# Designing a nanobody against Rop

The starting design is a 121-residue nanobody that sits across the helices of its target, a Rop family plasmid primer RNA-binding protein from Enterobacteriaceae. Nothing here is measured in a lab: structures and outcomes alike come from computer prediction.

Target: MKKDELKHFRKGIKDVQRMLTVAAKRLNDGRCEAAAEFMMGEAALLQKLATELRSVIEDGEQKPQ

Starting nanobody: EVQLLESGGGEVQPGGSLRLSCAASGFTISDHIMHWYRQAPGKQREWVSTILRSGSTVYASSVKGRFTISRDNAKNTLYLQMSSLRAEDTAVYYCAKMGDGDDDDYGIEYWGQGTLVTVKP

Structure prediction before any mutation:
Amino acid sequence: MKKDELKHFRKGIKDVQRMLTVAAKRLNDGRCEAAAEFMMGEAALLQKLATELRSVIEDGEQKPQ
Amino acid sequence: EVQLLESGGGEVQPGGSLRLSCAASGFTISDHIMHWYRQAPGKQREWVSTILRSGSTVYASSVKGRFTISRDNAKNTLYLQMSSLRAEDTAVYYCAKMGDGDDDDYGIEYWGQGTLVTVKP
């Protein structure tokens, strides 16, 4: 996997982590429905990211120069 | 100095469309998680949509399929394309920059001033 592709997925994972933190803050504030909405969106983002990663792997982990 | 300036709000009929803009200065929007929020009269501020640094997008269930978040990195501007508008979409719309801190700063670092969208009954 290319360095640029790896950096892309690392950024994506970090962004989902930060969004999960916001969901937790909504729960701590007693805004449970708002947290649930956020968590549903985060699940969709993570699924998209995982699907993209699998596609990159299927196209070949490494290509000759 | 970080600034977020929303525009494009206005009055529209049900089923109509509007495009909101948020001009950012003092930072590069593609380097940050950016959001749209809205606040209807007498209600708490409500999350609408998010665009990640990667460009991936996500929407609250109440707007999914009707609203599209996007950005123009050359203009450093965030957009919200709204269509199939309903009376319940009436609100002040805010763009928001998520904080970058390594500590427990989980909130929004900067809010725009807001732009009013009124969908007539």

Numbering is sequential along each chain and follows no antibody scheme. In the nanobody's CDR2, Leu52 lies against target Asp15 and Leu45, Arg53 pairs with Asp15, and Val58 meets target Gly41 and Leu45. CDR1 adds Ile33 beside that same aspartate, while CDR3 gathers Met98, Gly99 and Asp100 around target Arg18. The framework takes part too: Trp47 rests on target Glu37 and Phe38, and Tyr37 and Ser61 hydrogen-bond to target Arg26 and Glu37, respectively.

1. The L52W variant is predicted to bind less strongly than the starting design. Leucine fits against target Asp15 and Leu45, whereas with tryptophan the nanobody cannot be placed reliably. The indole may be too large for this spot.

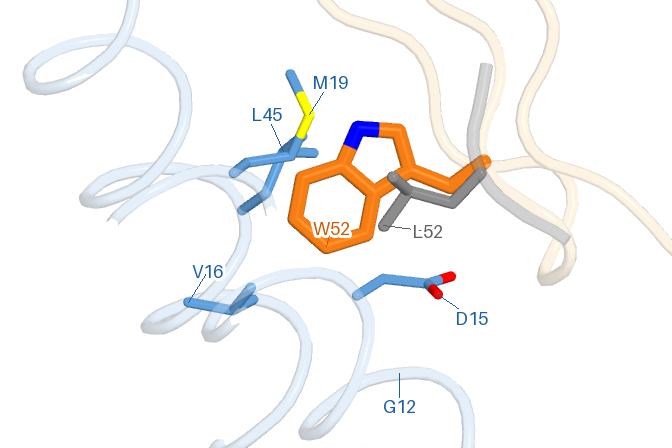
L52W near target Asp15, Met19 and Leu45, with the old side chain gray, the new one orange and target residues blue. Dashes in these pictures mark polar contacts in a single prediction; the text counts only contacts that most of the models share.

2. Introduced into the starting design, G99W produces a predicted loss in binding. Gly99 hydrogen-bonds through its backbone to target Arg18, and the variant's docking is uncertain. The loop may need glycine's conformational freedom, or simply lack room for a ring.

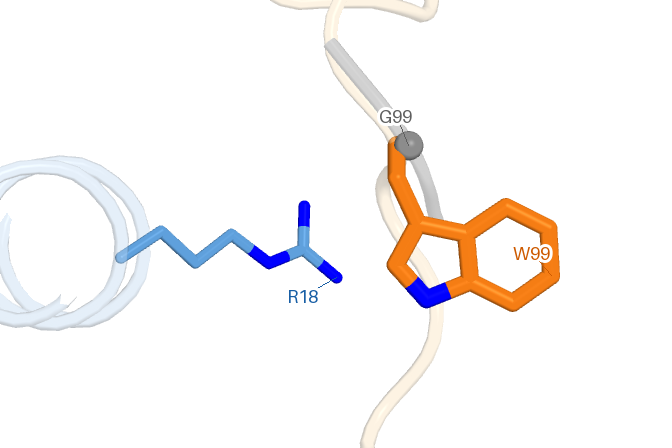
G99W beside target Arg18.

3. When R53Y is introduced, predicted binding is greatly weakened. Arginine lies along target Lys11 and Asp15, hydrogen-bonds to the lysine's backbone and forms a salt bridge with the aspartate. The variant has no dependable pose, but tyrosine cannot supply that positive charge, a plausible part of the cost.

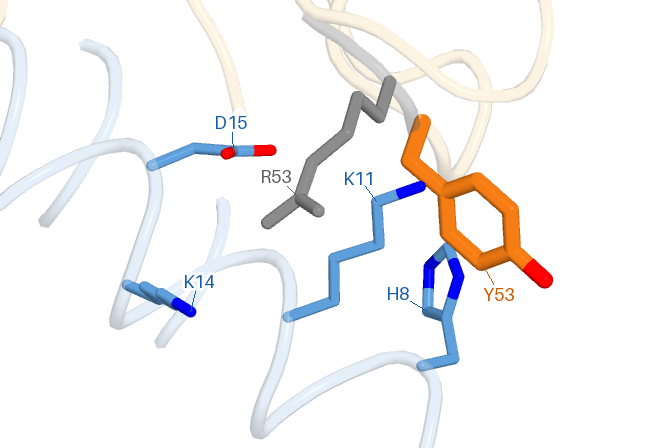
R53Y with target His8, Lys11, Lys14 and Asp15.

4. If you make I33M, modelled binding goes down. Ile33 rests against target Asp15, and where methionine would settle is unclear. A branched, less flexible side chain may suit better, though no new contacts are available to confirm this.

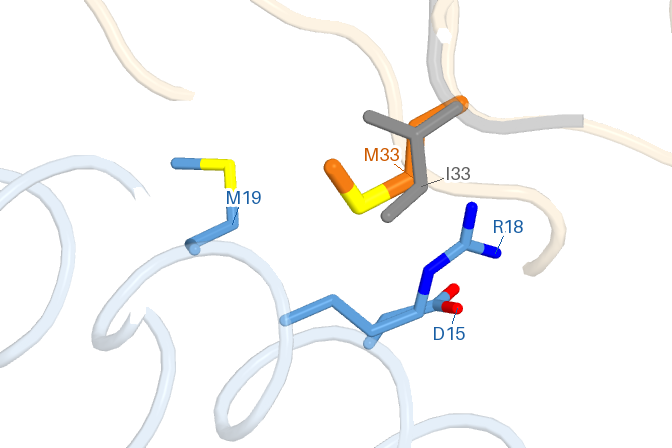
I33M laid onto the earlier pose, near target Asp15, Arg18 and Met19.

5. With R53E included, the nanobody is expected to underperform the starting design. Arg53 sits near target Arg18, so reversing its charge could relieve a repulsion, but it also puts an acid in place of the partner of target Asp15. No convincing arrangement emerges, suggesting that the pairing matters more.

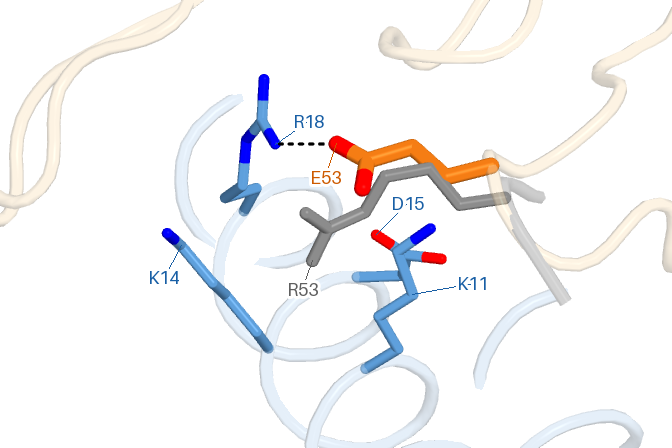
R53E among target Lys11, Lys14, Asp15 and Arg18.

6. Upon R53D, the complex is predicted to form less readily. Again the geometry is unresolved. Aspartate would presumably face the same charge conflict with target Asp15, with much less reach than arginine toward the backbone of target Lys11.

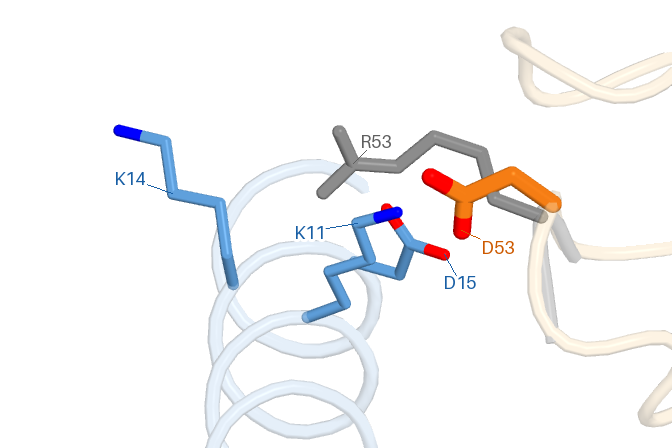
R53D laid onto the earlier pose, with target Lys11, Lys14 and Asp15.

7. The M98L variant is expected to bind less strongly. Met98 leans on target Arg18, and leucine, though also hydrophobic, leaves the docking in doubt. Perhaps the longer, unbranched chain follows this surface better. The starting design is still the current lead.

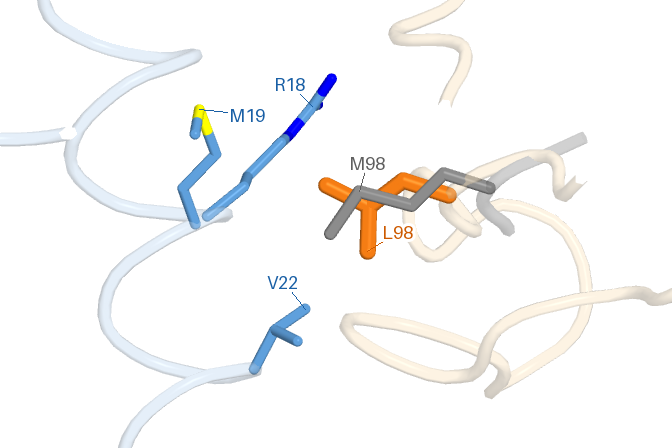
M98L next to target Arg18, Met19 and Val22.

8. Introduced into the current lead, V58A produces a large gain in predicted binding. Alanine keeps valine's contacts with target Gly41 and Leu45, and nanobody Trp47 now reaches Gly41 too. Glycine leaves a bare patch on a helix, so trimming the side chain opposite it plausibly lets the surfaces settle closer. Ala58 is carried forward.

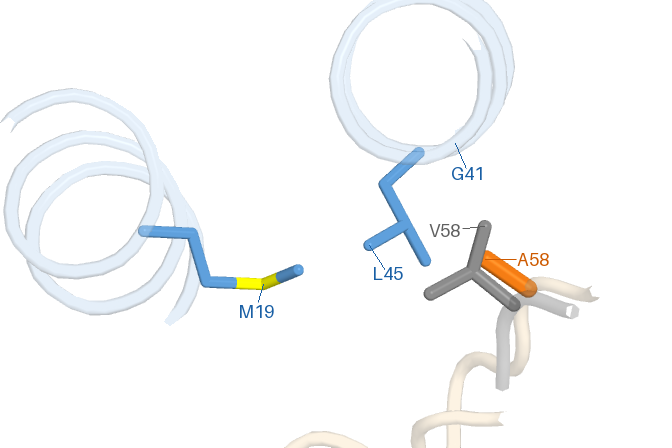
V58A facing target Met19, Gly41 and Leu45.

9. When R53K is introduced into this new lead, computed binding is sharply weakened. Lysine keeps the salt bridge to target Asp15 but loses the backbone hydrogen bond to it and the contact with target Lys11. Nanobody Asp105 also loses its backbone bond to target Arg31. Charge alone seems insufficient, with arginine's length and broad guanidinium group likely mattering too.

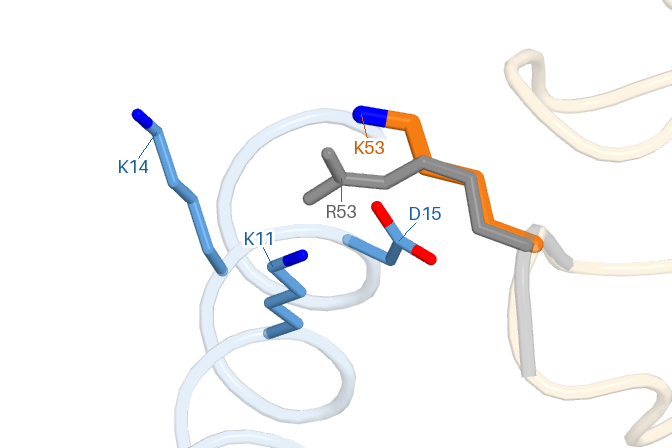
R53K alongside target Lys11, Lys14 and Asp15.

10. If you make S56L, predicted binding goes up. Serine only grazes target Leu45 and Lys48, while leucine lies against target Lys48 and Leu49. A lysine's hydrocarbon stem and a neighboring leucine make a reasonable hydrophobic patch, and covering it probably explains the gain. Leu56 joins the lead.

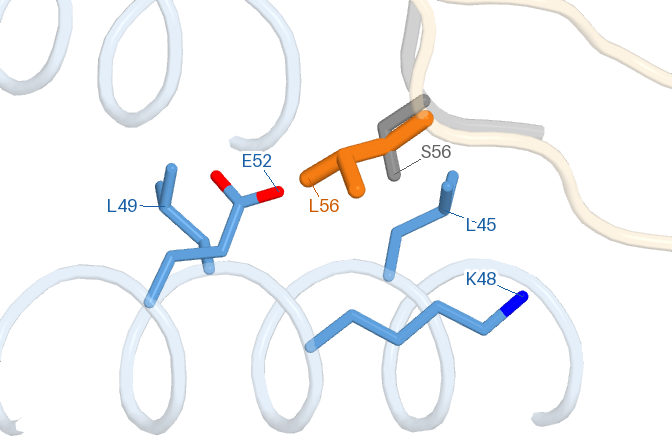
S56L near target Leu45, Lys48, Leu49 and Glu52.

11. With Y106I included, the nanobody is expected to fall far short of the current lead. Tyr106 hydrogen-bonds through its backbone to target Arg26, whereas isoleucine merely brushes target Lys25. The bonds from nanobody Arg53 to target Lys11 and from nanobody Asp105 to target Arg31 also disappear. Although Asp105 escapes the like charge of target Asp29, these scattered losses suggest that the aromatic residue helps seat CDR3.

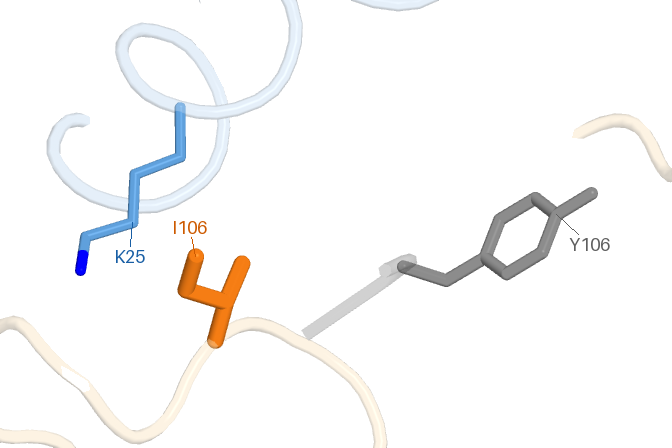
Y106I beside target Lys25, with the old nanobody laid onto the new pose.

12. Upon S54I, the complex is predicted to form more readily. Serine hardly reaches target His8 and Asp15, while isoleucine nestles against target His8, Lys11 and Gly12. It appears to fill the hollow that the glycine leaves on the helix. Ile54 is kept alongside Leu56 and Ala58.

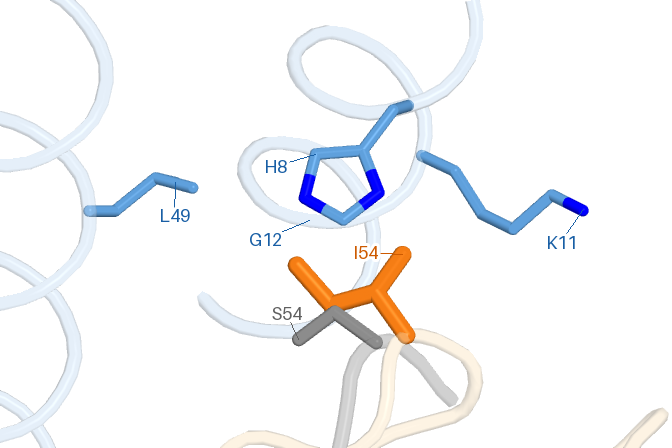
S54I with target His8, Lys11, Gly12 and Leu49.

13. The I33L variant is predicted to bind about as strongly as the current lead. Leucine stays on target Asp15 and trades Arg18 for Met19. Nanobody Asp102 gains a salt bridge to target Lys25, but nanobody His35 leaves target Phe38, and nanobody Met98 leaves target Met19 and Val22. These changes seem to cancel, and Ile33 stays.

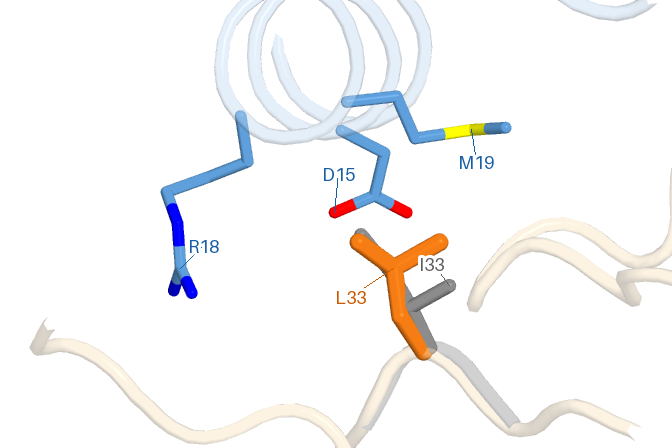
I33L against target Asp15, Arg18 and Met19.

14. Introduced into the current lead, G107F produces a loss in modelled binding. Glycine scarcely meets target Val22, and phenylalanine covers it along with Thr21 and Lys25. However, nanobody Met98 comes off target Met19 and Val22, and nanobody Asp105 loses its bond to target Arg31. The ring apparently competes for a surface already in good use.

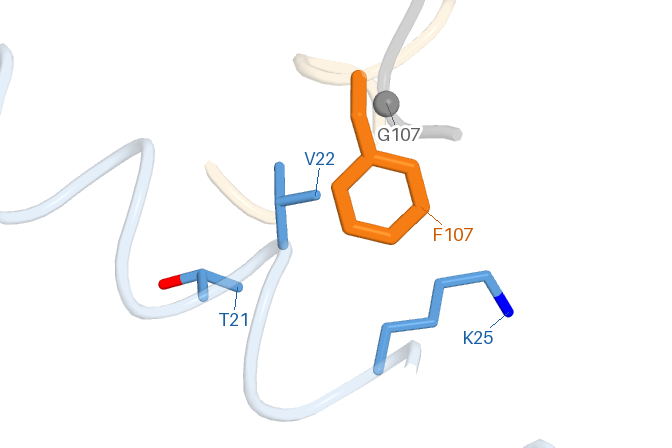
G107F beside target Thr21, Val22 and Lys25.

15. When R53N is introduced, predicted binding is weakened. Asparagine still touches target Lys11 and hydrogen-bonds to target Asp15, but its neutral amide cannot replace arginine's salt bridge. The bridge between nanobody Asp100 and target Arg18 goes as well, which may add to the cost.

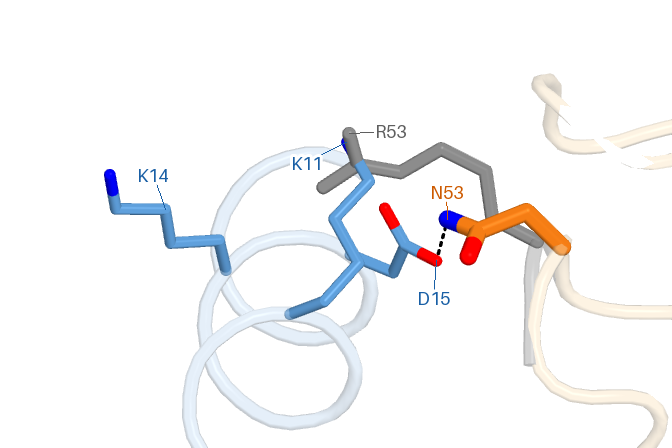
R53N near target Lys11, Lys14 and Asp15.

16. If you make L56Y, computed binding stays essentially put. Tyrosine keeps leucine's contacts with target Lys48 and Leu49 and extends to hydrogen-bond with target Glu52. Meanwhile, nanobody Thr57 loses its backbone bond to Lys48. It looks like an even exchange, and the lead retains Leu56.

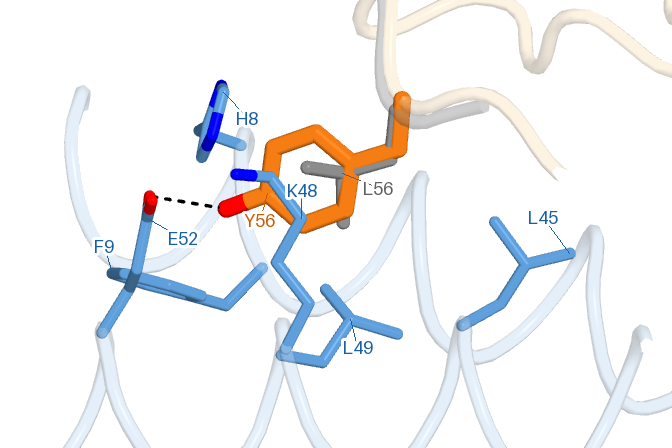
L56Y with target Leu45, Lys48, Leu49 and Glu52.

The best design carries three mutations: S54I, S56L and V58A. Its interface is modelled with confidence, and it is predicted to bind far better than the start.

Final nanobody: EVQLLESGGGEVQPGGSLRLSCAASGFTISDHIMHWYRQAPGKQREWVSTILRIGLTAYASSVKGRFTISRDNAKNTLYLQMSSLRAEDTAVYYCAKMGDGDDDDYGIEYWGQGTLVTVKP

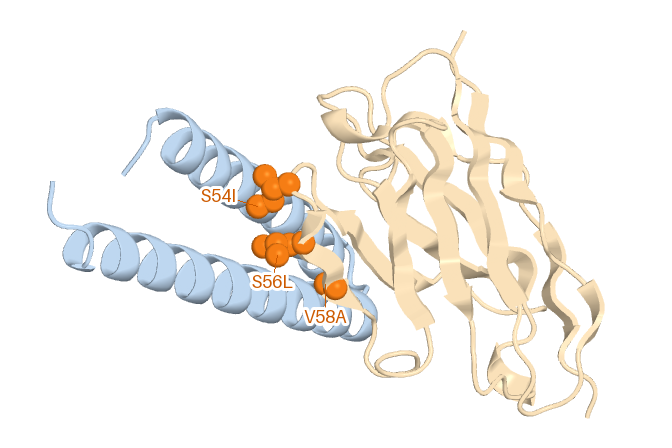
The final complex, with the target pale blue, the nanobody pale orange and the side chains from S54I, S56L and V58A as orange spheres.

Against this target, the predictions favor a CDR2 sized to follow the helices. That means a small alanine at 58, opposite target Gly41 and Leu45, and a hydrophobic isoleucine at 54, over target Gly12. Position 56 wants enough bulk to cover target Lys48 and Leu49, with leucine and tyrosine doing about equally well. At 53, arginine is preferred to every alternative tried, even lysine, apparently because it both pairs with target Asp15 and reaches Lys11. Position 33 in CDR1 accepts isoleucine or leucine.

The predictions also favor preserving CDR3, with its contacts to target Arg18, Met19, Val22, Arg26 and Arg31, and especially keeping Tyr106 over isoleucine. The framework contacts from Tyr37, Trp47 and Ser61 remain in the final design, though no mutation tests them. Best avoided are phenylalanine at 107 and, judging from the starting design alone, tryptophan at 52 or 99, methionine at 33 and leucine at 98. Extra bulk seems to pay where it covers unused surface without displacing a neighbor.